# Fitting a minibinder to a bacterial Dabb family protein

A phenylalanine on one of the target's helices sits amid the binding site, with alanines and a proline nearby and charged residues to either side. The target is a bacterial Dabb family protein, and the binder is a helical, 82-residue minibinder.

Target sequence: MMGMFSVQSVASSSIEASLRNEAQKVGYKTFTSPGYKWGTMKHIVLFKYAAIVTPEQKEEVIRRFMALRYSMRPGGTAPYIQSIIQGPQSSGEGAGQGYEQAFIVTFSSEGDRNYYVGAPIVNEPAYVDPQHDAFKAFVGPLLAPHGALVFDFLASSTKAYQF

Starting binder: VNMDGMTNGRKFRYLKRLQVEATEAGDAEALNEAYRLKKALADRVGYLEAYLEARAELDEDDDDEEDIADKEAFRALRRLPV

A model of the two together, with the target as the first chain:
Amino acid sequence: MMGMFSVQSVASSSIEASLRNEAQKVGYKTFTSPGYKWGTMKHIVLFKYAAIVTPEQKEEVIRRFMALRYSMRPGGTAPYIQSIIQGPQSSGEGAGQGYEQAFIVTFSSEGDRNYYVGAPIVNEPAYVDPQHDAFKAFVGPLLAPHGALVFDFLASSTKAYQF
Amino acid sequence: VNMDGMTNGRKFRYLKRLQVEATEAGDAEALNEAYRLKKALADRVGYLEAYLEARAELDEDDDDEEDIADKEAFRALRRLPV
Repeated sequence: MMGMFSVQSVASSSIEASLRNEAQKVGYKTFTSPGYKWGTMKHIVLFKYAAIVTPEQKEEVIRRFMALRYSMRPGGTAPYIQSIIQGPQSSGEGAGQGYEQAFIVTFSSEGDRNYYVGAPIVNEPAYVDPQHDAFKAFVGPLLAPHGALVFDFLASSTKAYQF
Repeated sequence: VNMDGMTNGRKFRYLKRLQVEATEAGDAEALNEAYRLKKALADRVGYLEAYLEARAELDEDDDDEEDIADKEAFRALRRLPV
């Protein structure tokens, strides 16, 4: 589907451009390093599946996404992802827009998030988690149009409030 | 199509394209067939291993128009937000 893309794409391009400039400034090795900008980074993913996708296929997606929790960096001895949680849509408000499955990935740094996400910011294979990259190939054909919604934020609840 | 002469990487890309086409067409039987064949490939050679071969082959010259199309679809996948 092409043609009528929204103003939303412009906002994403602004953040993308900022991150691309940052990656260029510090280099991919630093940008994706475990210690790059320590902080609790949340990566929220919502899926909307094509109508013909079976419950068994949806369950396989969950198993494969959750298995990413165990991914390690080259030469690493422990997983770099802090946690992954998941659950099905259960809101009855009529505002879910067809999204039926959620995942929340927690990273200990922006560098860990950058290593995980890869493209479009980091395109060099040496600096991208190949397990996550391969997962994209698994789930992509099962998604409805616009079937992946992503929201990243740096959690700040403990830092933003002082007595 | 006869897959016997394809590398595992090419099989991976081809079966992925079949899945995408089936989903776009709303063709459940075609999706299930491509899904099953791709899972059989993964069980035999390893899912990550097949994926990495498919990715490594992207830099190779290619004279098969269908595999060229599979490669372009595969490149687009790397931008999927997940």

Every structure and binding outcome here comes from prediction, and none has been measured. Each mutant is made from the best design so far and compared with it.

## 1. G26→K and V82→N

Would the mutant with G26→K and V82→N be preferred over the starting binder? No, the original is predicted to bind far better.

Loop residue G26 only grazes target I52. V82, the binder's last residue, lies against target F47 and F135, with its backbone hydrogen-bonded to target H43 and H132. The mutant has no reliable pose. Polar asparagine may suit those aromatic rings poorly, though losing the flexible glycine could also matter.

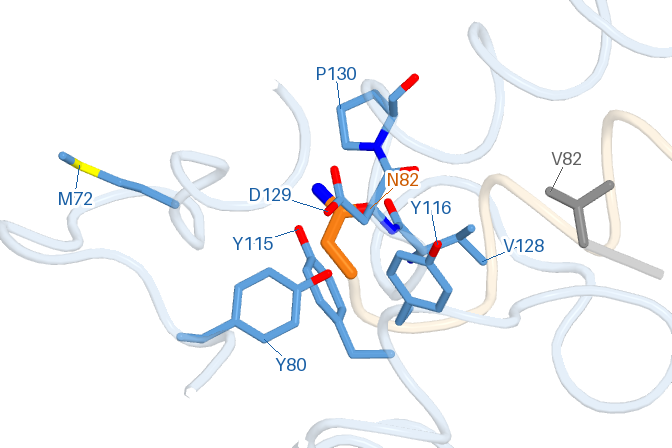
V82→N on the earlier pose, near target Y115, Y116 and P130, with the old side chain gray, the new one orange and target residues blue. These views use one predicted model apiece and draw its polar contacts as dashes; a bond that most other predictions lack is treated as absent in the text.

## 2. A22→V and Y35→F

Would you expect A22→V and Y35→F to help the binder engage the target? No, they are predicted to hinder it.

Position 22, in helix 1, brushes target I52 with either side chain. In helix 2, F35 keeps the tyrosine's packing against target Q57, F138 and L142 and adds E60. These contacts do not explain the setback.

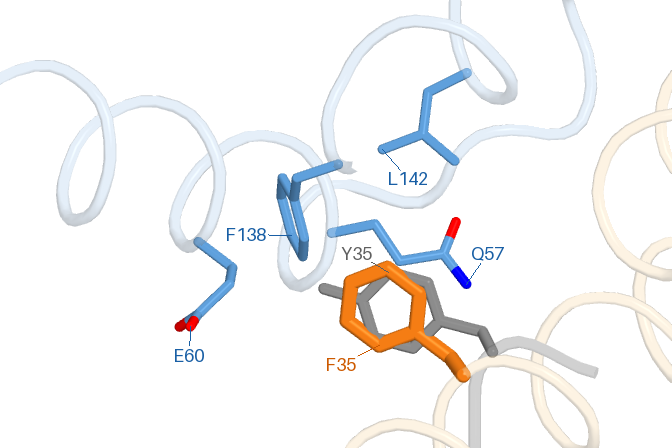
Y35→F with target Q57, E60, F138 and L142.

## 3. V82→K

Does V82→K strengthen or weaken the complex? It greatly weakens the predicted complex.

With this replacement alone, the binder no longer settles convincingly on the target. Lysine is long and charged, whereas valine fits compactly against target F47 and F135. Together with the asparagine mutant, this suggests that the spot favors a nonpolar side chain.

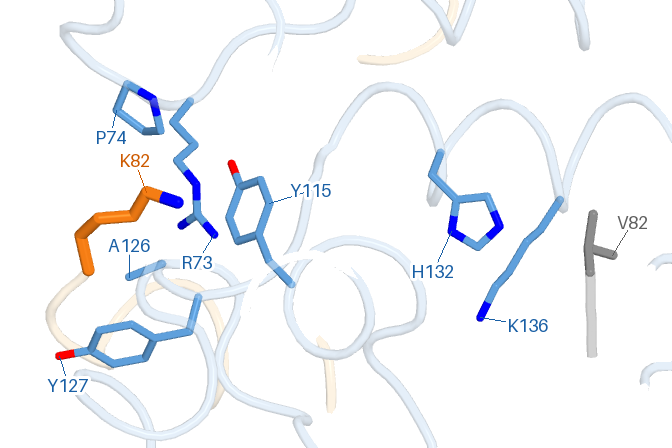
V82→K on the earlier pose, near target Y115, H132 and K136.

## 4. Q19→M and P81→A

Can you tell whether Q19→M and P81→A improve affinity? Yes, predicted affinity improves, and both are carried forward.

In helix 1, M19 rests on target P141 as glutamine did, but offers the ring a more hydrophobic partner. In the tail, A81 skims target A148 and V150, like the proline before it. Binder V82 gains packing against target H132, perhaps because the tail is freer, while binder Y35 loses target L142. Neither replacement can be credited alone.

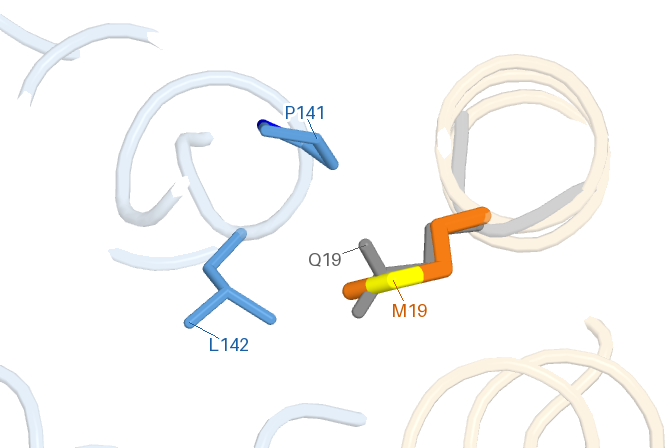
Q19→M with target P141 and L142.

## 5. L31→E and Y51→R

Are L31→E and Y51→R bad news for binding? Yes, very bad news in the prediction.

L31, in helix 2, nestles against target I52 and L142. Y51, in helix 3, covers target D133, A134 and A137 and hydrogen-bonds to D133. No dependable pose emerges for the mutant. Both replacements put charge against nonpolar surface, a likely cost even if arginine could pair with the aspartate.

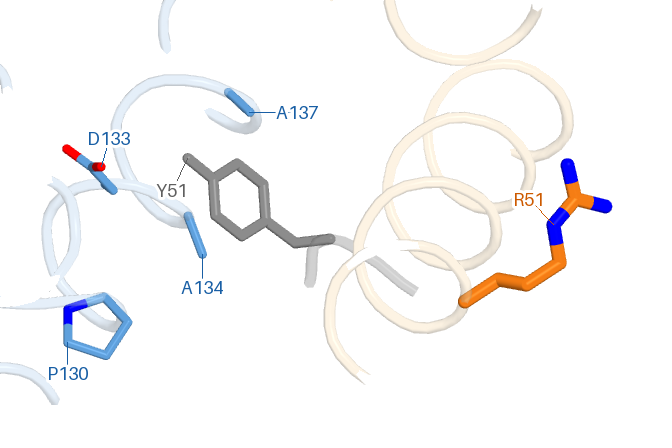
Y51→R on the earlier pose, with target P130, D133, A134 and A137.

## 6. A81→F

Would the A81→F mutant be preferred over the best design so far? No, the alanine version is predicted to bind better.

The new ring packs against target K136 instead of lying near A148 and V150. Meanwhile, binder F12 and K38 lose their contacts with target A137, and binder R78 loses its backbone hydrogen bond to target K136. Bulk here seems to disturb the surrounding fit.

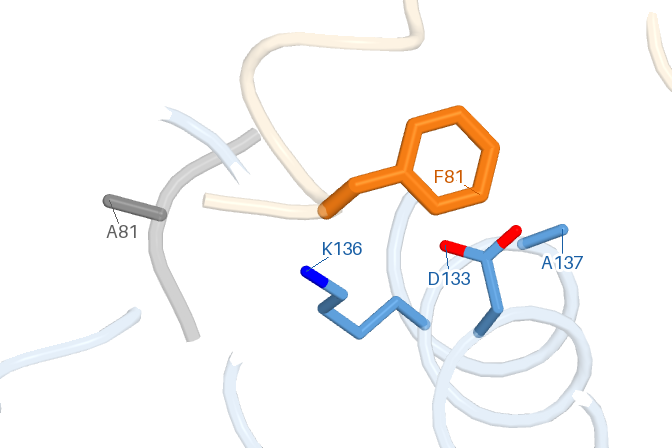
A81→F with target D133, K136 and A137, with the old binder laid onto the new pose.

## 7. Y35→F

Would you expect Y35→F on its own to help? No, it is predicted to hinder engagement.

F35 retains target Q57 and F138 and adds E60 and L142. Binder M19 and V82 also gain contacts, but binder Y51 loses its hydrogen bond to target D133. The tyrosine hydroxyl may suit the polar edge formed by target Q57 and E60, although it shows no hydrogen bond to the target, so the cause is uncertain.

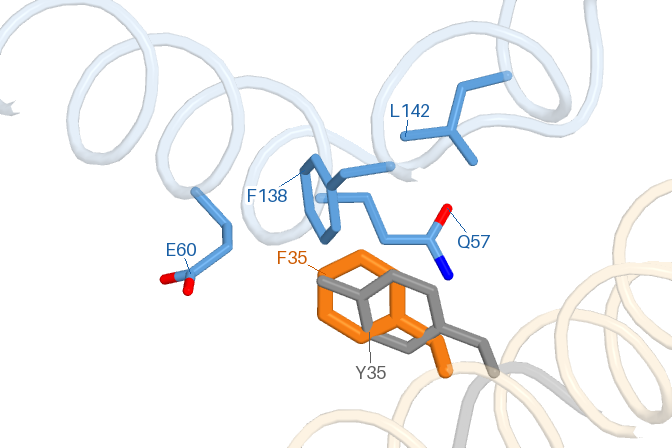
Y35→F with target Q57, E60, F138 and L142.

## 8. R79→L and A81→L

Do R79→L and A81→L strengthen or weaken the complex? The prediction is that they weaken it.

R79, in helix 4, only just reaches target A119, and neither new leucine finds a lasting partner. Binder Y35 regains target L142, but F12 and K38 of the binder again let go of target A137, and binder R78 loses its salt bridge to target D133. The resemblance to A81→F points to bulk at position 81, though R79→L may contribute.

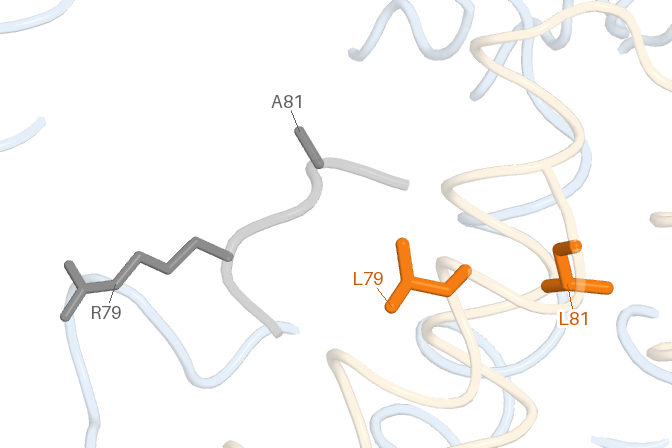
R79→L and A81→L, with the old binder laid onto the new pose and no target residue close enough to draw.

## 9. A22→M and L52→I

Can you say whether A22→M and L52→I improve affinity? No, predicted affinity drops sharply.

A22 makes only glancing contact with target I52, as does helix 3 residue L52 with target P130, yet the mutant cannot be placed with confidence. Such light contacts do not account for this. A larger or differently branched side chain might upset the binder's own packing.

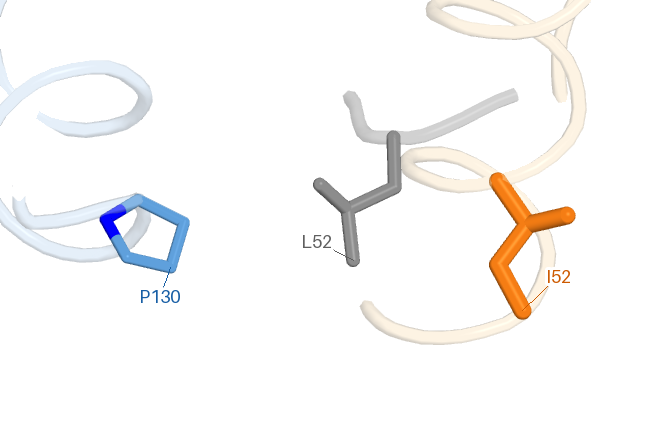
L52→I on the earlier pose, beside target P130.

## 10. K38→D

Is K38→D bad news for binding? No, it is predicted to be good news, and the replacement is kept.

K38, in helix 2, hydrogen-bonds to the backbone of target A137, whereas the shorter aspartate merely grazes target F138. Its neighbors adjust: binder K39 forms a salt bridge with target E60, Y35 packs against that same glutamate, and binder L48 reaches target Q131. Binder N32 loses its bond to target Q57, and binder Y47 loses target R64 and its bond to the A134 backbone. The benefit probably lies in this rearrangement, since the aspartate itself contacts so little.

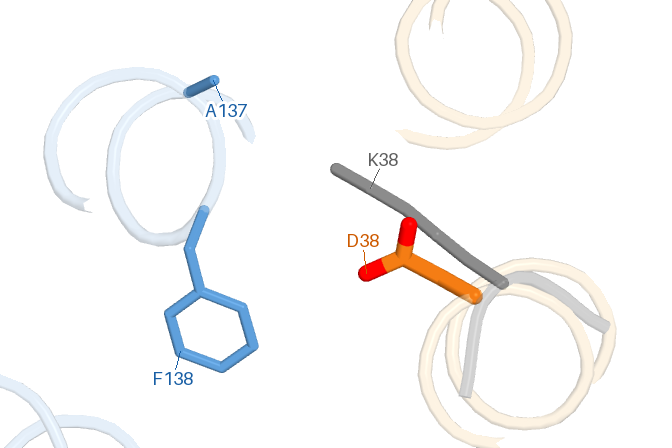
K38→D with target A137 and F138.

## 11. Y35→F and Y47→F

Would a mutant with Y35→F and Y47→F be preferred? No, the best design so far is predicted to bind far better.

Both tyrosines lie against target F138. Y47, in helix 3, also covers target A134 and hydrogen-bonds to the F138 backbone. With both hydroxyls gone, no trustworthy pose remains. Y35→F is already unfavorable alone, and removing the other tyrosine's polar anchor may compound the loss.

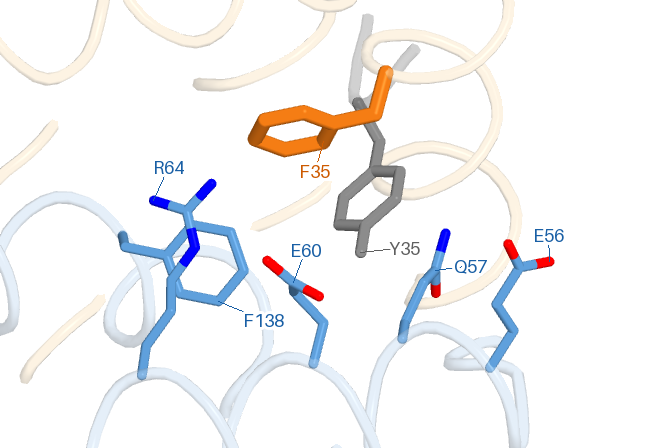
Y35→F on the earlier pose, with target Q57, E60, R64 and F138.

## 12. A42→D and R55→E

Would you expect A42→D and R55→E to help? Yes, the prediction says they should, and both are carried forward.

In helix 2, D42 turns alanine's faint contact with target R64 into a salt bridge. In helix 3, E55 gives up arginine's packing against target P125 and sits near the like-charged D133. Binder N32 recovers its bond to target Q57, while binder Y47 loses its bond to the target backbone and binder K39 comes near positive target R64. The new salt bridge plausibly outweighs the repulsions, but neither replacement is tested alone.

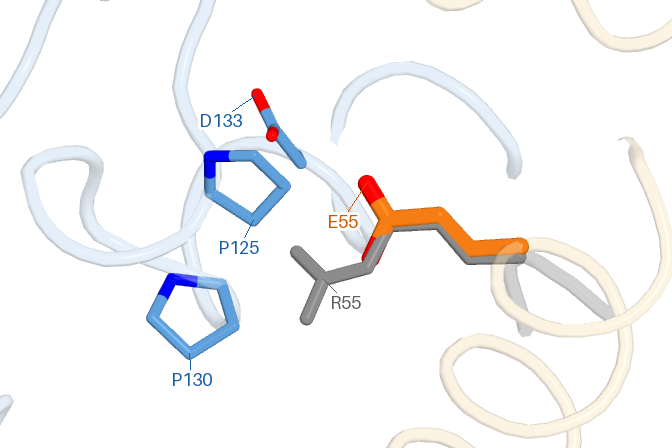
R55→E with target P125, P130 and D133.

## 13. Y47→F and L80→Q

Do Y47→F and L80→Q strengthen or weaken the complex? They weaken it, according to the prediction.

F47 of the binder keeps target A134 and F138 and adds R64 and F135. In the tail, L80 packs against target L143 and bonds through its backbone to target K136, but glutamine only brushes them. Binder K16 also loses its bond to the target A137 backbone. A looser tail is a plausible cause, though the missing hydroxyl may share the blame.

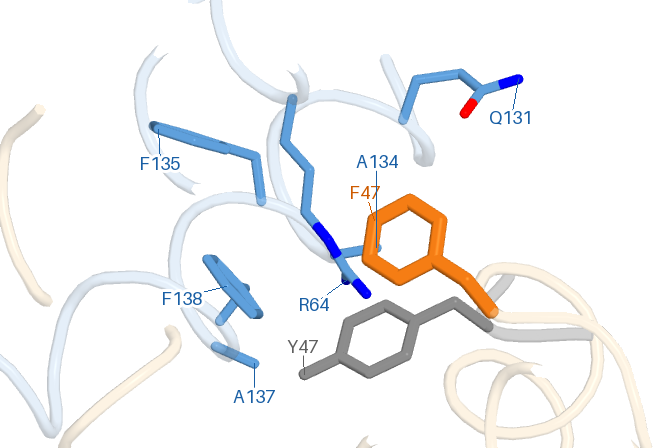
Y47→F with target R64, A134, F135 and F138.

## 14. N32→L

Can you tell whether N32→L improves affinity? No, predicted affinity holds about steady, so asparagine stays.

N32, in helix 2, hydrogen-bonds to target Q57. Leucine cannot do so and makes only slight contact, which suggests that the bond contributes little.

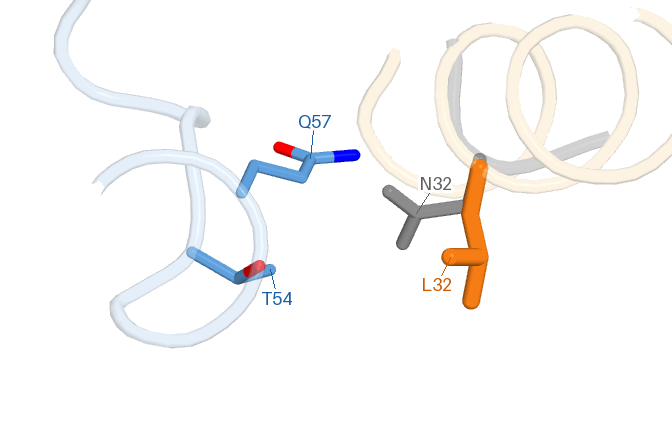
N32→L with target T54 and Q57.

## 15. K39→E and L77→D

Are K39→E and L77→D bad news for binding? Yes, predicted binding suffers.

Glutamate at position 39 escapes the repulsion from target R64 but forfeits the salt bridge to E60 and finds no stable partner. L77, in helix 4, covers target A137, G140 and P141, whereas aspartate hardly reaches target K136 and A137. Binder V82 also loses its backbone bond to target H132. Small gains elsewhere apparently do not compensate, and either replacement could be responsible.

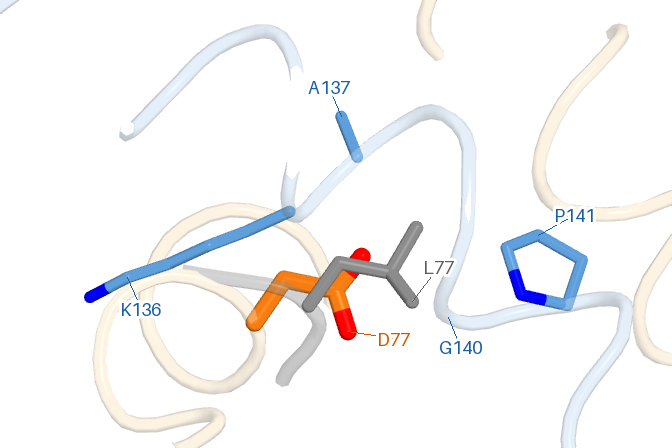
L77→D with target K136, A137, G140 and P141.

## What the target favors

The best design overall is mutant 12, carrying Q19→M, K38→D, A42→D, R55→E and P81→A. It has a confidently modelled interface and is predicted to bind far better than the starting binder.

Final binder: VNMDGMTNGRKFRYLKRLMVEATEAGDAEALNEAYRLDKALDDRVGYLEAYLEAEAELDEDDDDEEDIADKEAFRALRRLAV

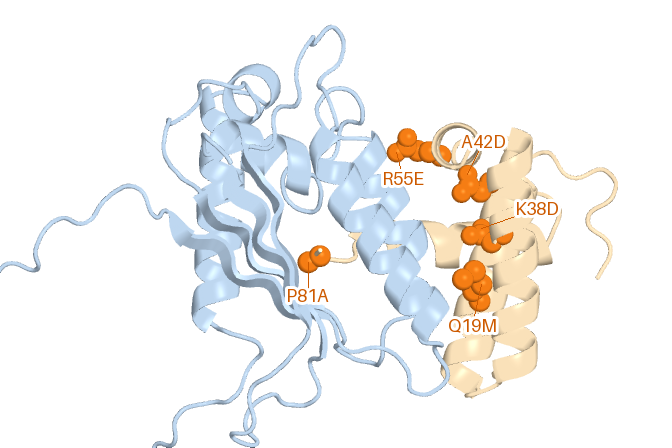
The final complex, with the target pale blue, the binder pale orange and side chains that differ from the start as orange spheres.

The predictions favor nonpolar coverage of the target's surface from A134 to L143. Binder M19, V20 and L77 surround target P141, and binder L31 meets target I52 and L142. Aromatic rings at binder positions 12, 35, 47 and 51 cover target A134, A137 and F138, with tyrosine preferred over phenylalanine at 35. The tail does best with leucine at 80, a small residue at 81 and valine at 82, its backbone bonded to target H43, H132 and K136.

At the charged edge, the favored arrangement puts binder K39 opposite target E60 and binder D42 opposite target R64, with aspartate at 38, while position 32 tolerates leucine. The predictions argue against a charged or polar residue at 82, bulk at 81 and removing the hydroxyl at 35. On the weaker evidence of paired replacements, they also discourage enlarging A22, removing the hydroxyl at 47, or putting charged or strongly polar side chains at 31, 51, 77 and 80.